The target is a CsbD family protein from a Betaproteobacteria bacterium.

Target sequence: MDWTLIEKNWAEYQLNAKARWTRLSREDLEAIGGKRDRLIARVREVYSLDEPQAREQVDAWQGALRKISPFK

Starting nanobody, numbered sequentially along the chain: QVQLQESGGGLVQAGGSLRLSCAASGSIRGIAAMGWYRQAPGKQRELVAHSFLTGFTEYADSVKGRFTISRDNAKNTVYLQMNSLKPEDTAVYYCNAFVFRRFSTLGEYWGQGTQVTVSS

A model of the two together, with the target as the first chain:
């Protein structure tokens, strides 16, 4: 799943992000707006991670979506 | 259309154990995450344990070391092993699941809850 597709369809992919990071609020997800850098920044803040740690989580999540989606 | 059915709740003495199960049924192509939340009377629902399909797990601090979440993906079932139970664990426990819908997105679903009562 590439980020262009995630961003264009963020209204539909907000629950994908919520499923991974249960501490992100609905308001957080709306403010992220499907932007990779915003997701990384918010995950960093909410989970008290440094930037490389948050980036690793977001990249792993992106890769897992392609692997686990039954609608590739 | 997905239904979640919890089981395994009940009355137990402090220090005891219970194992909760939650089976997902209906039109399921895959499950991205399953988890457990709880709500005591007069309190907000809180996370207990959450399992994302890659193996990532998250626990509330109050249950770490006592509760263990596990999944049987072949049965679309999540379990919560609750050990060393305390009266403050008394609550209705809800199963939660994020299920892949047709054409690429997730739906969020909740069970009806199962009561866990821990007596001192």
């Amino acid at each position: 799943m590439d980020w262009t597709l995630i961003e264009k369809n963020w209204a539909e992919y907000q629950l994908n992000a919520k499923a991974r990071w249960t501490r992100l609020s609905r308001e957080d997800l709306e403010a992220i707006g499907g932007k990779r850098d915003r997701l990384i920044a918010r995950v960093r803040e909410v989970y008290s991670l440094d930037e490389p740690q948050a980036r690793e989580q977001v990249d792993a999540w992106q890769g897992a979506l392609r692997k686990i989606s039954p609608f590739k | 259309q997905v239904q979640l059915q919890e089981s395994g709740g009940g009355l137990v003495q402090a220090g005891g154990s219970l194992r909760l199960s939650c089976a997902a049924s209906g039109s399921i192509r895959g499950i991205a995450a399953m988890g457990w939340y709880r709500q005591a009377p007069g309190k907000q629902r809180e996370l207990v344990a959450h399992s994302f399909l890659t193996g990532f797990t998250e626990y509330a601090d109050s249950v770490k070391g006592r509760f263990t979440i596990s999944r049987d993906n072949a049965k679309n079932t999540v379990y919560l092993q609750m050990n060393s139970l305390k009266p403050e664990d008394t609550a209705v426990y809800y199963c939660n699941a994020f299920v892949f819908r047709r054409f690429s997105t997730l739906g969020e679903y909740w069970g009806q809850g199962t009561q866990v009562t821990v007596s001192s």

Nothing here was measured in a lab: the structures and outcomes are all computed predictions.

## Round 1: Arg29 and Phe98

What do R29M and F98Y do to predicted affinity? Nothing meaningful, so the starting design stays. In CDR1, Met29 gives up arginine's contact with the target's Pro70 and Phe71. In CDR3, Tyr98 keeps phenylalanine's hold on the target's Lys18 and Ala19 and adds Leu15. The changes may be harmless or may cancel out.

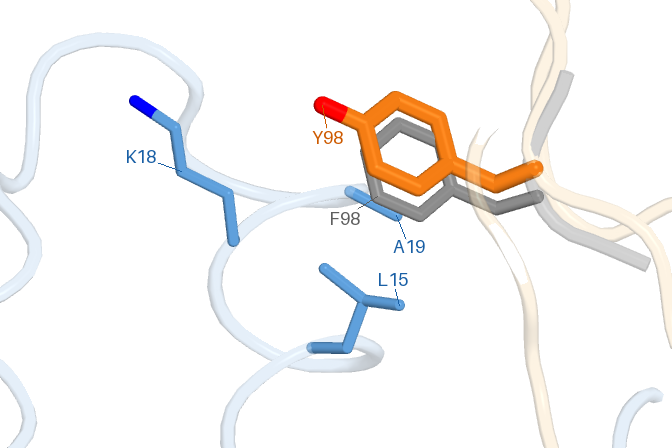
F98Y beside the target's Leu15, Lys18 and Ala19, with the old side chain gray, the new one orange and target residues blue. Dashes in these pictures mark polar contacts in a single prediction; some don't hold up in repeat predictions, and the text doesn't count them.

## Round 2: His50 and Phe52

Does the H50K, F52E variant bind more tightly? No, predicted binding is weaker. In CDR2, His50 hydrogen-bonds to the backbone of the target's Ala19, and Phe52 rests against Ala19 and Arg20. The variant has no reliable modelled position, though burying new charges here is plausibly costly.

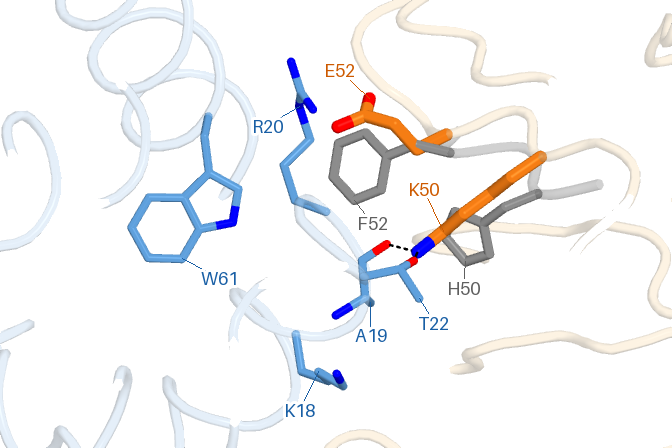
H50K and F52E with the target's Lys18, Ala19, Arg20, Thr22 and Trp61.

## Round 3: Leu53 and Leu106

Are L53E and L106F an improvement? No, they bring a large predicted regression. CDR2's Leu53 lies against the target's Ile68, and CDR3's Leu106 against Leu15 and Asn16. The variant cannot be placed with confidence, so either a charge beside isoleucine or the bulkier ring could be responsible.

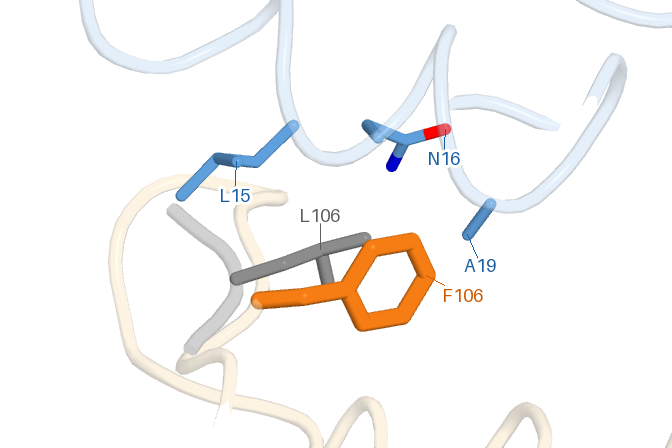
L106F near the target's Leu15, Asn16 and Ala19.

## Round 4: Ser104

What's the likely effect of S104V? Likely a large gain in binding. CDR3's serine only grazes the target's Tyr13 and Asn16. Valine nestles against Tyr13 and Leu65 and makes a backbone hydrogen bond to Asn16, while the binder's Phe52 picks up the target's Trp61. A branched, nonpolar side chain seems to fill this greasy spot better. This becomes the best design so far.

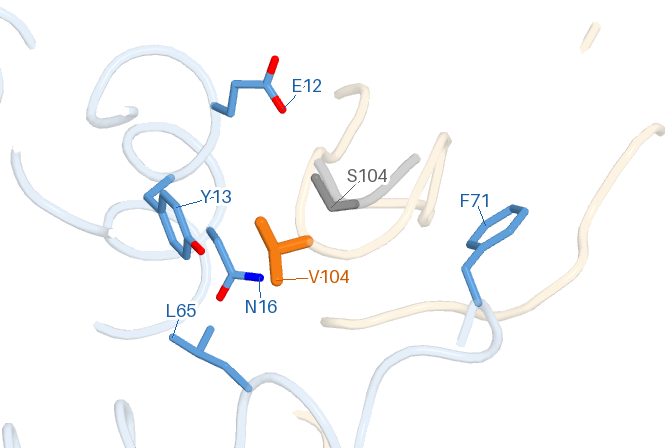
S104V among the target's Glu12, Tyr13, Asn16, Leu65 and Phe71.

## Round 5: Phe52 and Thr105

Do F52V and T105R compromise binding? Yes, according to the prediction. The binder's Phe52 spans the target's Ala19, Arg20, Trp61 and Ile68, whereas valine reaches only Arg20. CDR3's Arg105, like threonine, just brushes the target's Glu12. Lost ring packing may contribute, but the mutations are not separated here.

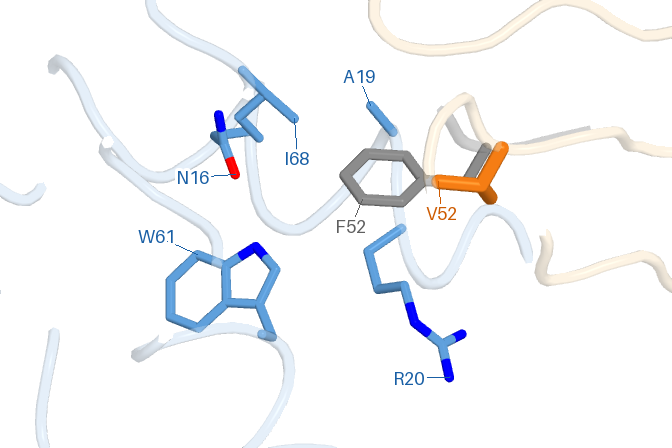
F52V with the target's Asn16, Ala19, Arg20, Trp61 and Ile68.

## Round 6: Ala32

What does A32L do to predicted affinity? It lowers it. CDR1's alanine has no lasting target contact, and leucine reaches the target's Asn16, Ala19 and Ile68. However, the binder's Arg29 loses Pro70 and Phe71, and its Phe52 loses Trp61. In this setting, the extra bulk may unsettle its neighbors.

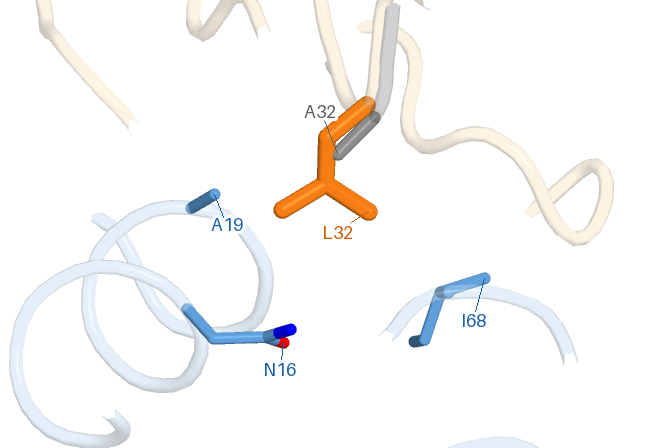
A32L beside the target's Asn16, Ala19 and Ile68.

## Round 7: Arg29 and Leu53

Does the R29S, L53D variant bind more tightly than the best design so far? No, predicted binding is much weaker, and the modelled complex is too uncertain to read. Serine shortens the side chain that met the target's Pro70 and Phe71, and aspartate puts a charge where leucine met Ile68. Since losing Arg29 was tolerated in round 1, suspicion leans toward Asp53.

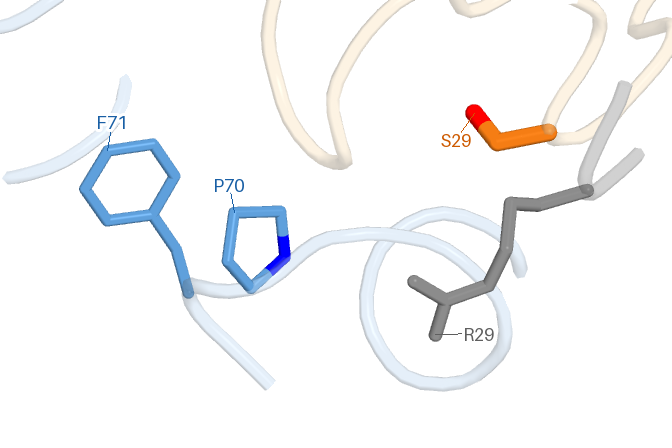
R29S near the target's Pro70 and Phe71.

## Round 8: Thr105

Is T105R alone an improvement? No, it is a large predicted regression. Arginine turns threonine's glancing contact with the target's Glu12 into a salt bridge, but the binder's Arg29 loses Pro70 and Phe71, and its Phe52 loses Ile68. The ion pair apparently cannot make up for that. The contacts don't explain why the loss was smaller alongside F52V.

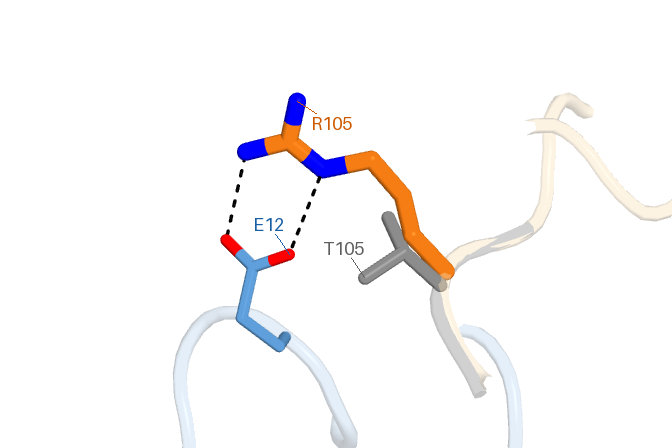
T105R beside the target's Glu12.

## Round 9: Phe52 and Phe100

What's the likely effect of F52L and F100Y? Likely a large loss in binding. Like valine, Leu52 keeps only the target's Arg20. In CDR3, Phe100 lies along the target's Ile68, Ser69, Pro70 and Phe71, while tyrosine retains only Ile68. Both a missing ring and an added hydroxyl could spoil the fit.

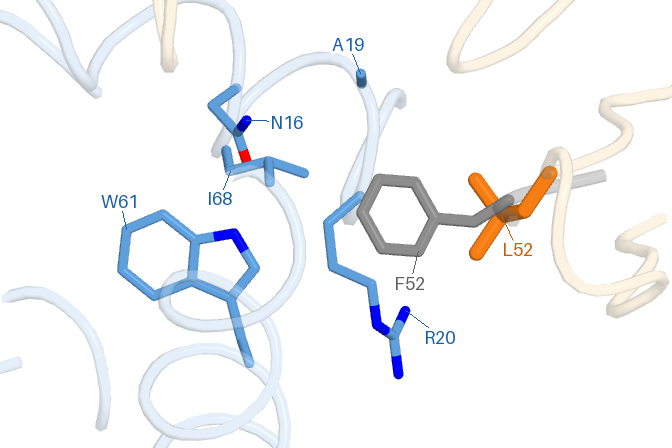
F52L with the target's Asn16, Ala19, Arg20, Trp61 and Ile68.

## Round 10: Gly30 and Tyr59

Do G30L and Y59L compromise binding? Yes, severely in the prediction. CDR1's Gly30 skims the target's Pro70, and leucine meets Ile68 instead. CDR2's position 59 stays at the fringe of the target's Arg23. The binder's Arg29 loses Pro70 and Phe71, and its Phe100 loses Phe71, perhaps because CDR1 needs glycine's flexibility.

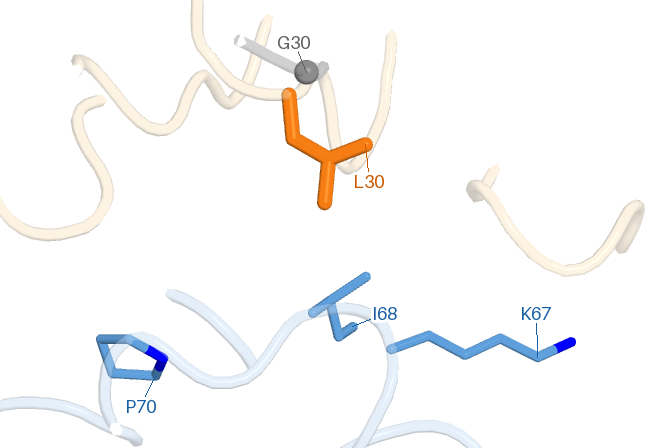
G30L near the target's Lys67, Ile68 and Pro70.

## Round 11: Phe56 and Phe100

What do F56P and F100Y do to predicted affinity? They lower it sharply, leaving no trustworthy arrangement to inspect. Proline removes the CDR2 ring that lay against the target's Arg20 and constrains the backbone. Tyr100 again alters the ring facing the target's Ile68 through Phe71, so either could be to blame.

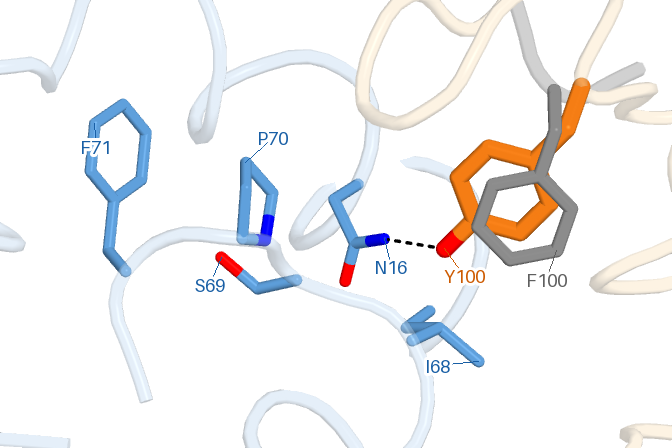
F100Y with the target's Asn16, Ile68, Ser69, Pro70 and Phe71.

## Round 12: Phe98 and Phe103

Does the F98W, F103D variant bind more tightly? No, predicted binding is far weaker. Trp98 keeps phenylalanine's contacts with the target's Lys18 and Ala19. CDR3's Phe103 touches the target's Met1 and Arg66 and makes a backbone hydrogen bond to Ser69, all of which aspartate loses. That makes Asp103 the likelier cause.

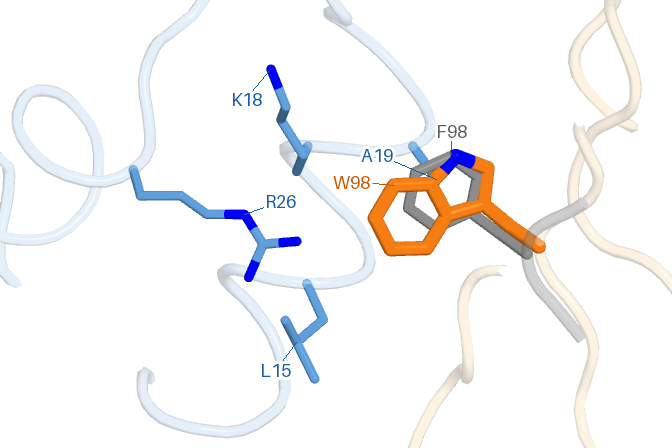
F98W near the target's Leu15, Lys18, Ala19 and Arg26.

## Round 13: Glu58 and Leu106

Are E58D and L106V an improvement? Yes, a predicted improvement, and both carry forward. In CDR2, Asp58 keeps glutamate's salt bridge to the target's Arg23 but drops its hydrogen bonds to Thr22 and Tyr47. Val106 keeps the target's Leu15 and releases Asn16.

Meanwhile, the binder's framework joins in: Tyr37 hydrogen-bonds to the target's Thr22, and Leu47 meets Thr22 and Arg23. Shorter side chains may allow a closer fit, though these framework contacts also appeared in rounds 5 and 9 and cannot explain the gain alone.

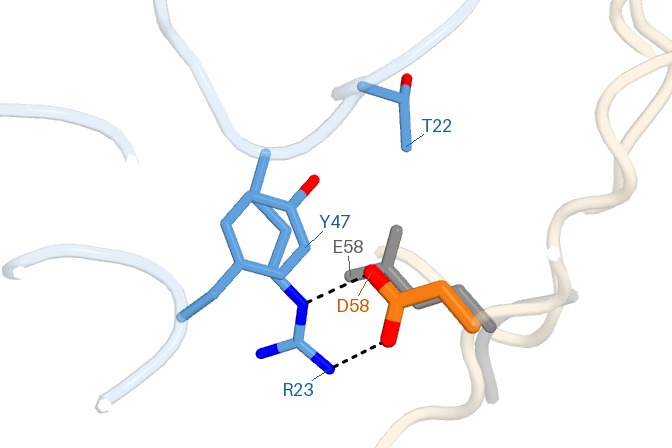
E58D beside the target's Thr22, Arg23 and Tyr47.

## Round 14: Phe103

What's the likely effect of F103D alone? Likely a large loss in binding. Aspartate abandons the target's Met1, Arg66 and Ser69 and only skims Phe71. The binder's His50 also loses its hydrogen bond to Ala19, and its Phe52 loses Trp61 and Ile68. This ring appears to steady the wider interface.

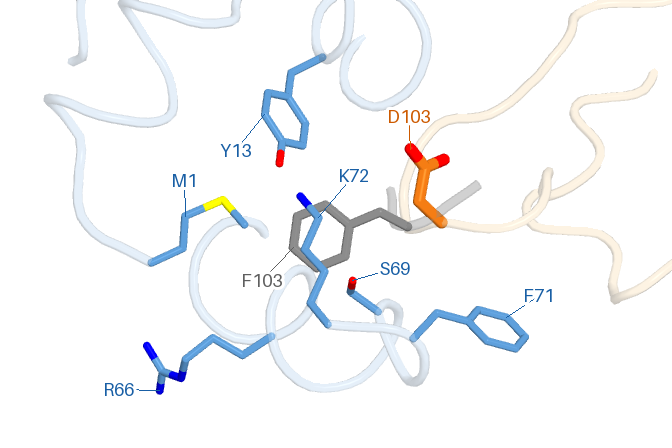
F103D among the target's Met1, Tyr13, Arg66, Ser69, Phe71 and Lys72.

## Round 15: Ala32 and Arg102

Do A32L and R102G compromise binding? They don't; they are predicted to strengthen it, and both carry forward. Leu32 again reaches the target's Asn16, Ala19 and Ile68. CDR3's Gly102 surrenders arginine's salt bridge with the target's Glu12 and sits lightly by Ser69 and Phe71. The binder's Phe103 gains contact with those same residues, although its Phe52 loses Trp61 and its Val104 loses Leu65.

Unlike in round 6, the binder's Arg29 keeps its contacts. Glycine may let CDR3 adjust around the leucine, but Asp58 and Val106 are also new since then, so the credit is uncertain.

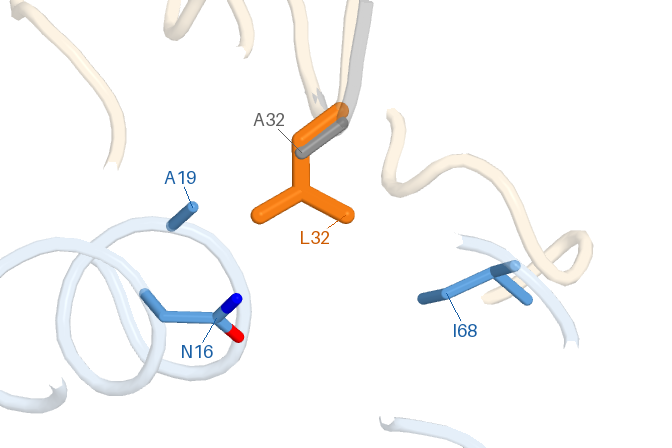
A32L with the target's Asn16, Ala19 and Ile68.

## Round 16: Asp58 and Arg101

What do D58L and R101F do to predicted affinity? They lower it substantially. Leu58 cannot form aspartate's salt bridge with the target's Arg23 and merely brushes Thr22. CDR3's Arg101 grazed the target's Phe71, and phenylalanine finds no stable partner. The missing charge pair is a plausible cause, though it is not isolated.

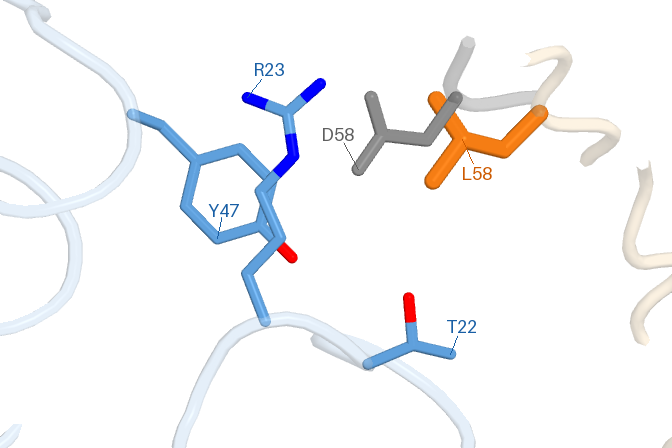
D58L near the target's Thr22, Arg23 and Tyr47.

## What this target wants

The best design overall comes from round 15. It carries A32L, E58D, R102G, S104V and L106V, has a confidently modelled interface, and is predicted to bind far better than the start.

Final sequence: QVQLQESGGGLVQAGGSLRLSCAASGSIRGILAMGWYRQAPGKQRELVAHSFLTGFTDYADSVKGRFTISRDNAKNTVYLQMNSLKPEDTAVYYCNAFVFRGFVTVGEYWGQGTQVTVSS

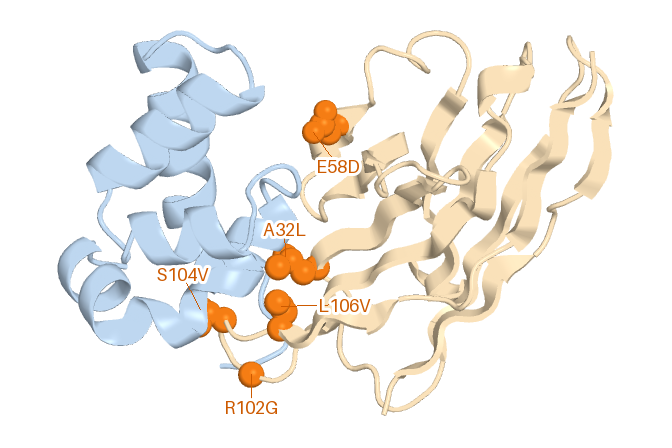
The final complex, with the target pale blue, the binder pale orange and side chains that differ from the start as orange spheres.

The predictions favor a largely nonpolar binder surface. Phenylalanines at 52, 100 and 103 cover the target's Ala19, Arg20 and the stretch from Ile68 to Lys72, supported by Leu53 and Phe56. Valine at 104, against the target's Tyr13, is the clearest single gain. Polar anchors complete the fit: the binder's His50 bonds to the target's Ala19 backbone, and an acid at 58 pairs with Arg23.

Leu32 is favored in the company of Gly102, Asp58 and Val106, but not without them. The predictions argue against Asp103 and Arg105 and, less directly, against smaller side chains at 52, acids at 52 or 53, tyrosine at 100 and bulk at 30. A salt bridge to the target's Glu12 looks dispensable, and new contacts seem to help most when the packing around its Pro70 and Phe71 survives.